Designing a minibinder against the loops of a bacterial macro domain

This site posed the problem of gripping a surface made mostly of loops, where greasy side chains sat among charges and exposed backbone groups. A binder had to cover the former without leaving the latter short of polar partners. The target was a macro domain-containing protein from a Gammaproteobacteria bacterium, and the binder was a helical protein of 84 residues. All structures and outcomes here came from a structural model and remain predictions, untested by experiment.

Target sequence: MKIEVLQGDITTFEADVIVTAANSFLRGGGGVDGAVHLAAGPELLEELKRFNGCETGDAVITKAYELNAKYVIHAVGPVYEDGESGEDKLLASAYEKSIVLARSVDAKSILFPAISTGVYGYPLKPALTIAIDSIHEACEENEAAMKVAMVCFDQETCRVMKDLL

Starting binder: MNKVLMKTAKKMFESFDFEPGISPQQVVELFLGNEISPDDEEEMIEYILEHFFPDADPEDKEKIKKFLREFAKIYKEVMEKAKQ

Co-folded model of the target and the binder:
Amino acid sequence: MKIEVLQGDITTFEADVIVTAANSFLRGGGGVDGAVHLAAGPELLEELKRFNGCETGDAVITKAYELNAKYVIHAVGPVYEDGESGEDKLLASAYEKSIVLARSVDAKSILFPAISTGVYGYPLKPALTIAIDSIHEACEENEAAMKVAMVCFDQETCRVMKDLL
Amino acid sequence: MNKVLMKTAKKMFESFDFEPGISPQQVVELFLGNEISPDDEEEMIEYILEHFFPDADPEDKEKIKKFLREFAKIYKEVMEKAKQ
């Protein structure tokens, strides 16, 4: 399967599933998650309260409310420390579990942000390499086709992603 | 910066006499994600308690507050050094 690369604000695109880079409290924040919560409206936060948080490397799924999507997947990536504390496995798990959740609702399309590459500090090239590998591996285990795109918020992220593909 | 913050949070969990009900990453997330005036540590901590721990009972809130005060001191020092 092929991962598409888009540039822009993930909330302005349309898909069956939009993934957000959530914090482990699921209480919203800045960056991509802030934009997602703003666009979806306040009911998103109310639904998230039922989960009592979400562990690093895990994900949960909600309705998308006012977003141009059917669902939002709230994926929790690691805060980067030194690359030797299992961050690679945690980041991979966040992508992998998002694919599993999207499949569970028969999604035909999914949009990913570059998880953990903002204030969480994951170096861009290693993070995108993990994203590509994790998505490919998770999709190889499924027979149904699903369109996957990475939405890169700026030109540099987009260029690195295209170079890795 | 995040390396120092994560290591500090992990070390603080080893030295405190209670289980705060949060992980080292969660502590760092609270500070990385909040836009509170750097000159008002107590206001920031009260905001965190109200927004992220609304259901904690008063005894647990006091324990969390004490933990956050200690971490905030280190966070401020790390942020000042990063600007130099």

The binder's first helix lay against target V79, E81 and D82. Its second ran past target T56, V79, S24 and Y120, while its third reached target F25 and R27. Below, residues belong to the binder unless marked as the target's. Each mutant was compared with the baseline, meaning the best design up to that point.

The first mutant, K7→Y, Q25→K and L32→D, was predicted to be very harmful. The model could no longer place the binder reliably. K7 had touched target E81, Q25 had hydrogen bonded to target T56 and the backbone of target G77 and V79, and L32 had grazed target V79 and V119. Lysine cannot accept hydrogen bonds as glutamine does, and aspartate suits valine neighbours poorly, so there were several suspects.

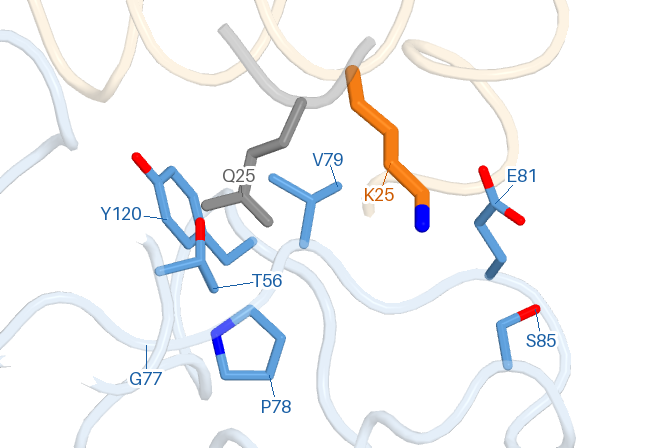
Q25→K near target T56, G77, P78 and V79, with the old side chain gray, the new one orange and target residues blue. These views use one predicted model apiece and draw its polar contacts as dashes; a bond that most other predictions lack is treated as absent in the text.

I22→T, Q25→M and L30→E were predicted to be severely damaging, again leaving the binding position uncertain. Methionine could not make the side-chain hydrogen bonds of Q25. The other changes put polar groups where L30 had rested on target F25 and I22 had brushed it, probably a poor way to cover an aromatic ring.

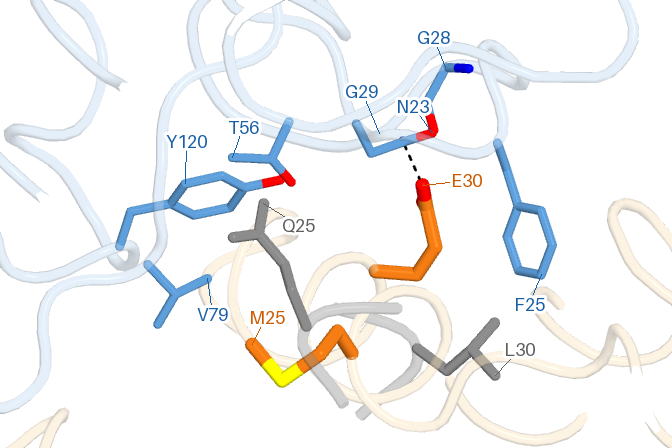
Q25→M and L30→E with target F25, T56 and V79.

F53→L alone was predicted to be helpful, and it became the baseline. The loop phenylalanine had leaned on target F25, whereas the leucine made no consistent contact, so the contacts did not explain the gain.

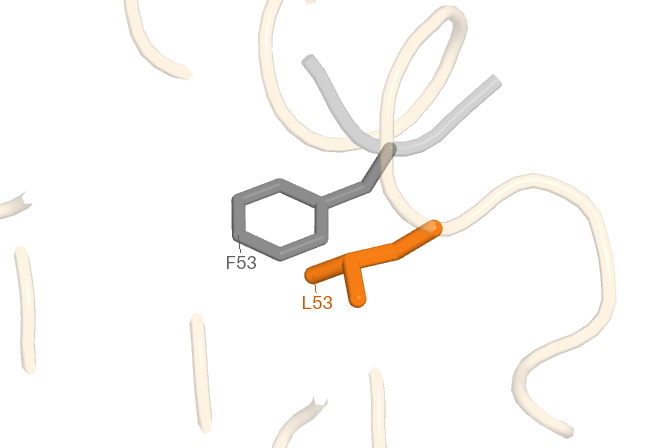
F53→L, with the old binder laid onto the new pose and no target residue close enough to draw.

Next, M6→F was predicted to be harmful. The ring touched target V79 and E81 just as methionine had, but its neighbours rearranged. N2 left target V79 and traded a backbone hydrogen bond from target V119 to target Y80, K3 lost target E81, and E29 gained target V79. The stiffer side chain may have nudged the first helix.

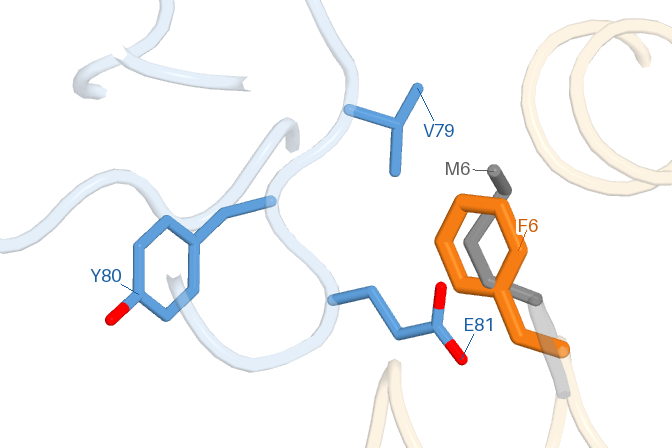
M6→F beside target V79, Y80 and E81.

K10→R, I48→M and I74→V were predicted to be harmless but no improvement, so the baseline stayed. Arginine preserved the salt bridge to target E81. Position 48 lost its contact with target F25, and position 74 remained outside the interface.

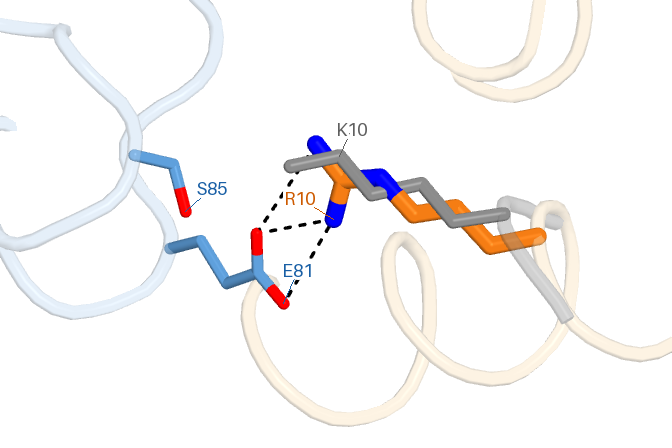
K10→R with target E81 and S85.

The combination of M6→F, V28→M and G33→E was predicted to be tolerated, without displacing the baseline. M28 settled onto target V79, which valine had only grazed. Where glycine had offered nothing, E33 hydrogen bonded to target N23 and Y120, and L32 also gained contact with target V119. These additions may have offset the losses around F6, where N2 and K7 gave up contacts.

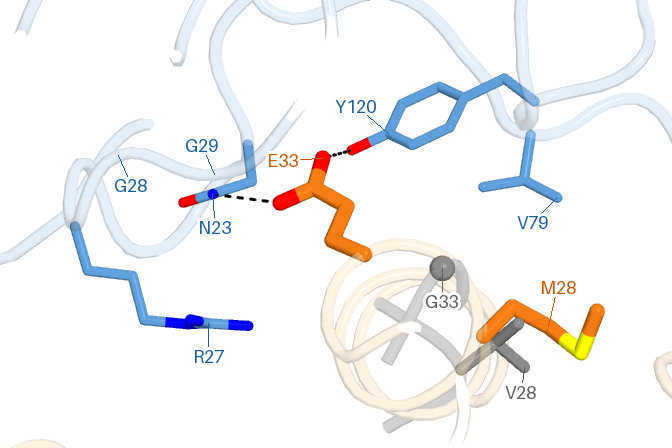
G33→E and V28→M with target N23, V79 and Y120.

E29→A, Y47→E and I48→M were predicted to be highly damaging. No dependable complex emerged. Alanine removed the carboxylate that had hydrogen bonded to target S24 and Y120, and Y47 had lain against target R27. Since I48→M had appeared in a tolerated mutant, the other two changes were likelier causes.

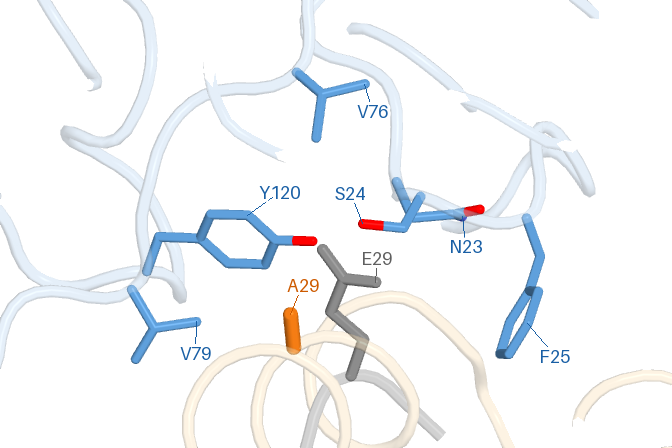
E29→A with target N23, S24 and Y120.

Together, M6→F, K10→R and G33→E were predicted to be advantageous, and all three entered the baseline. F6 covered target V79 and E81, R10 paired with target E81, and E33 hydrogen bonded to target Y120 and the backbone of target G30. The binder shifted, bringing I22 onto target F25 and Q26 to target S24, while N2 again exchanged target V119 for Y80. No change could take sole credit, but the harm predicted for F6 alone evidently depended on context.

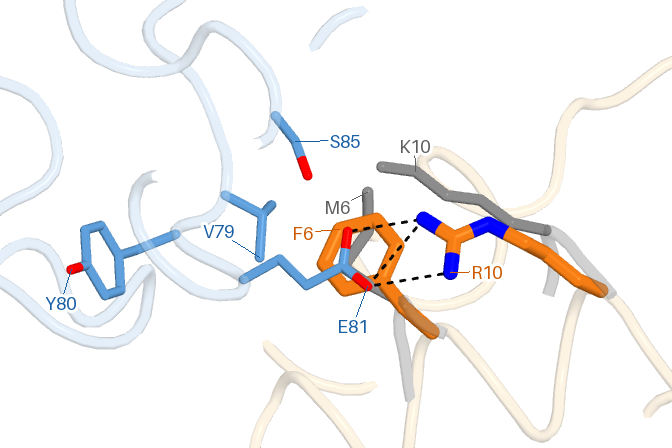
M6→F and K10→R with target V79, Y80 and E81.

N2→L, L32→R and H51→Y were predicted to be very harmful, with no trustworthy placement. Leucine could not replace the hydrogen bonds from the N2 amide to the backbone of target Y80 and Y120. Arginine put a charge where L32 now nestled among target V79, V119 and Y120, and H51 had been bonded to the backbone of target R27.

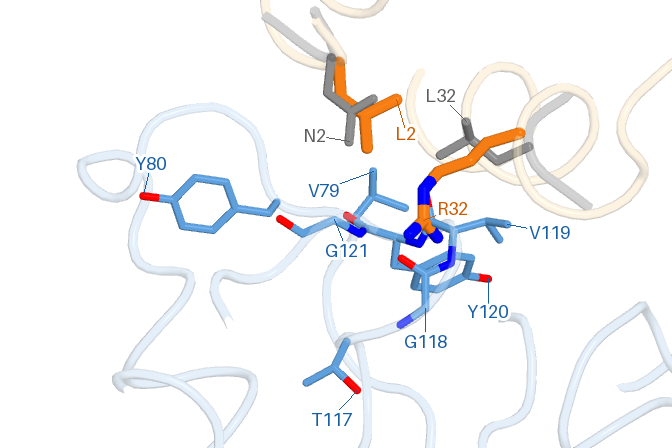
N2→L and L32→R laid onto the earlier design's pose, near target V79, Y80, V119 and Y120.

For K3→I, F6→W and E33→R, the predicted effect was severely damaging, and the model settled on no clear arrangement. Isoleucine removed a positive charge beside target E81 and D82, tryptophan added bulk at target V79, and arginine reversed the charge facing target N23 and Y120. Any of these could have contributed.

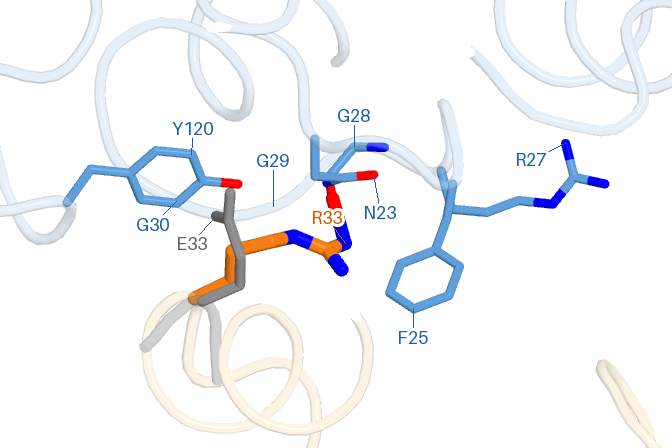
E33→R with target N23, R27, G30 and Y120.

H51→Y, F52→Y and D57→S were predicted to be harmful. Y51 still bonded to target R27 and reached target L45. Y52 stayed on target F25 and R27 and added a hydrogen bond to the backbone of target G28, while position 57 remained out of contact. The richer interface did not account for the poorer result.

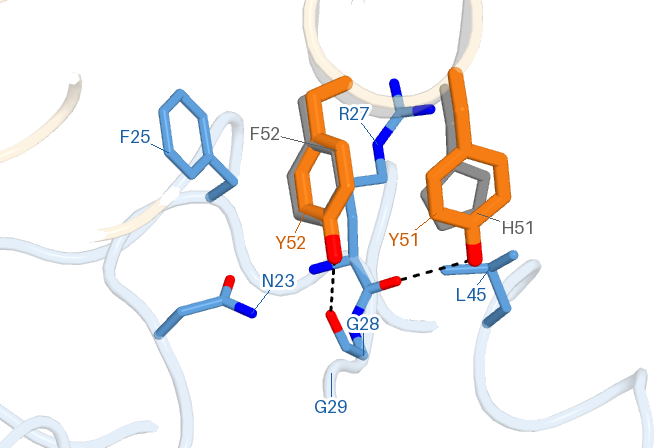
F52→Y and H51→Y with target F25, R27, G28 and L45.

The mutant carrying Q25→T, E29→Y and L53→E was predicted to be highly damaging. Its position on the target was unresolved. Threonine was probably too short to stand in for Q25 at target T56, and tyrosine replaced the carboxylate bonded to target S24 with a bulky ring. Glutamate also put a charge at position 53, which in this baseline touched target F25.

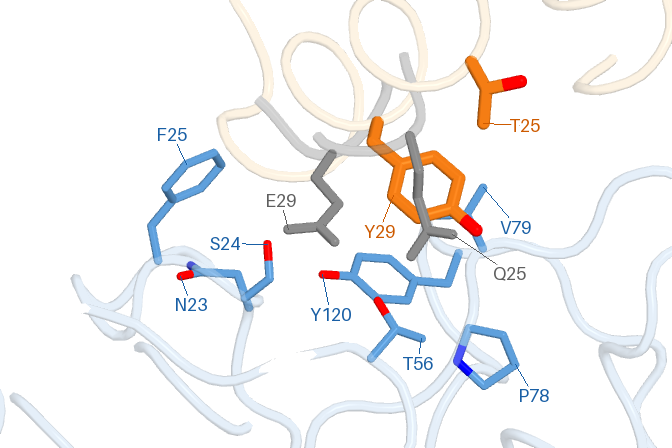
E29→Y and Q25→T with target S24, T56 and V79.

Though chemically conservative, E29→D, L30→V and L53→M were predicted to be very harmful. D29 still bonded to target S24 and V30 still touched target F25, but M53 did not reach that ring. Elsewhere Q25 swapped its bond to target T56 for the backbone of target V79, N2 lost target Y120, and Q26 lost target S24. The shorter side chains may have held their partners only by repositioning the helix.

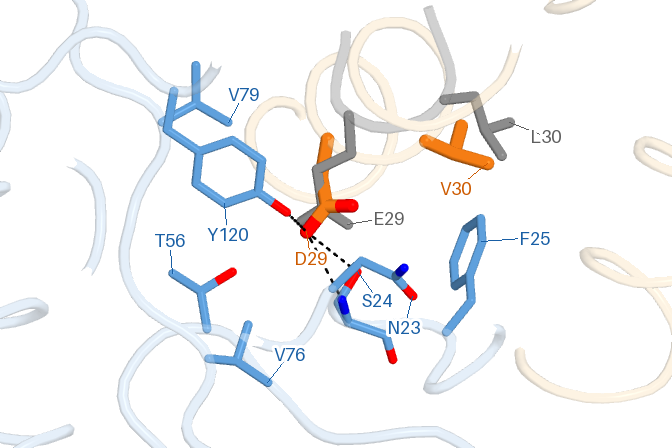
E29→D and L30→V with target S24, F25 and Y120.

L32→A, L53→R and P54→D were predicted to be strongly damaging. Alanine only skimmed target V119, where leucine had filled the space among target V79, V119 and Y120. R53 lost target F25, and D54 lost proline's faint contact with target R27. E29 gained contacts, but N2, K3 and Q25 each lost some. Reduced hydrophobic coverage was a plausible cause.

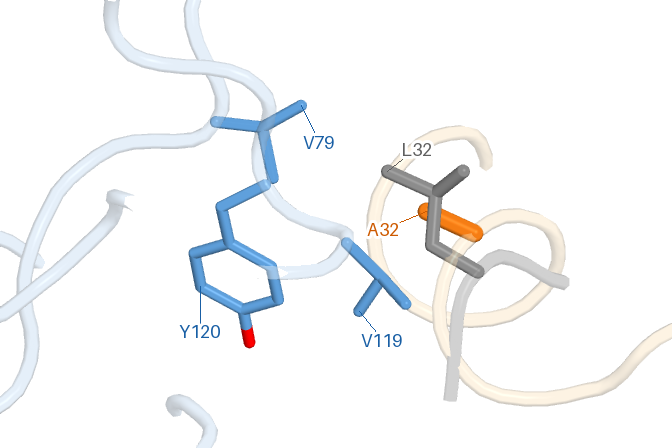
L32→A with target V79, V119 and Y120.

By itself, H51→Y was predicted to be harmful. Tyrosine lay against target R27 but lacked the histidine's hydrogen bond to its backbone. Since Y51 had also fared poorly in a mutant that retained such a bond, the larger ring may simply have fitted less well.

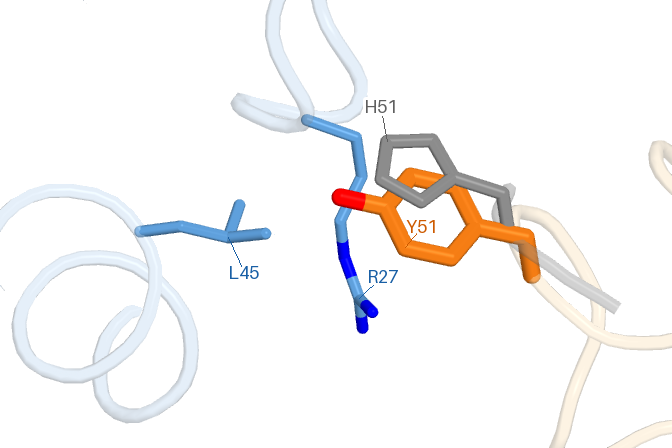
H51→Y with target R27 and L45.

F16→Y, V28→M and I48→M were predicted to be helpful and were carried into the baseline. Only M28 touched the target, its longer side chain resting on target V79. Nearby, Q25 gained contact with target P78 and hydrogen bonds to the backbone of target G77 and V79, although I22 lost target F25 and E33 lost target G30. M28 was the most direct explanation, but the other changes could have acted through the binder's fold.

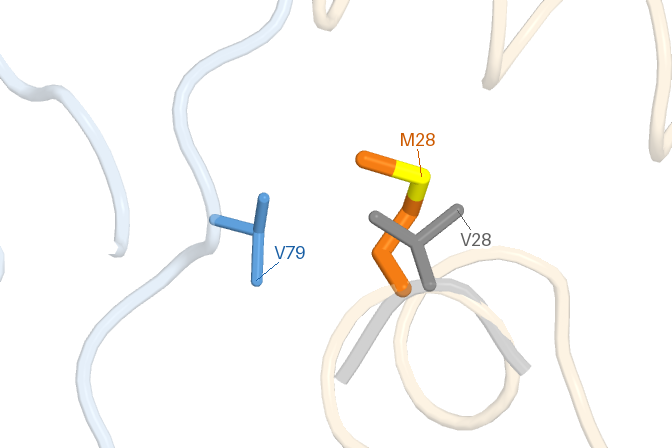
V28→M beside target V79.

T8→A was predicted to be harmless, with no gain, and was not kept. Neither side chain engaged the target, though H51 lost some contact with target R27.

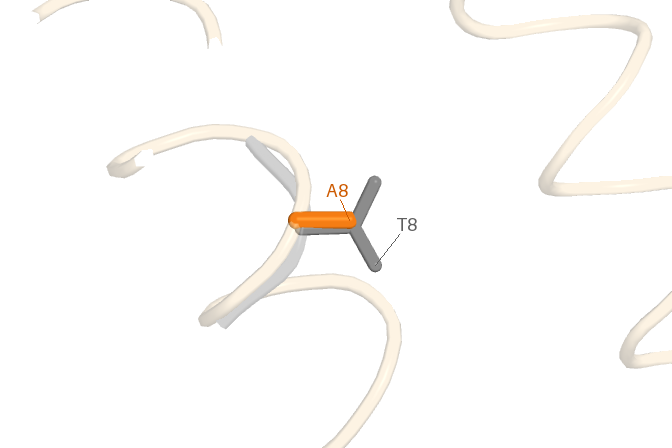
T8→A, with no target residue close enough to draw.

The best design therefore carried M6→F, K10→R, F16→Y, V28→M, G33→E, I48→M and F53→L. It was predicted to be far better than the start, with a confidently modelled interface.

Final binder: MNKVLFKTARKMFESYDFEPGISPQQVMELFLENEISPDDEEEMIEYMLEHFLPDADPEDKEKIKKFLREFAKIYKEVMEKAKQ

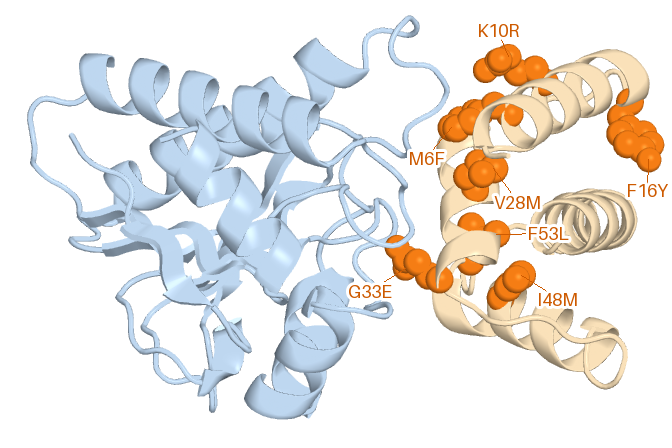
The final complex, with the target pale blue, the binder pale orange and the side chains that differ from the start as orange spheres.

The predictions favored hydrophobic cover in two places: F6, M28 and L32 around target V79, and L30, F52 and L53 around target F25. They favored polar side chains facing the loops, with amides at N2 and Q25 for the target's backbone, Q26 and E29 for target S24, E33 for target N23 and Y120, and H51 for target R27. Positive residues at 3 and 10 suited target E81 and D82.

They disfavored tyrosine at 51, along with mutants that charged or shrank the hydrophobic contacts at 30 and 32 or replaced N2, Q25 or E29, although those changes always came in groups. Extra contacts alone were no guarantee of a better prediction, so each side chain had to be judged together with its effect on its neighbours.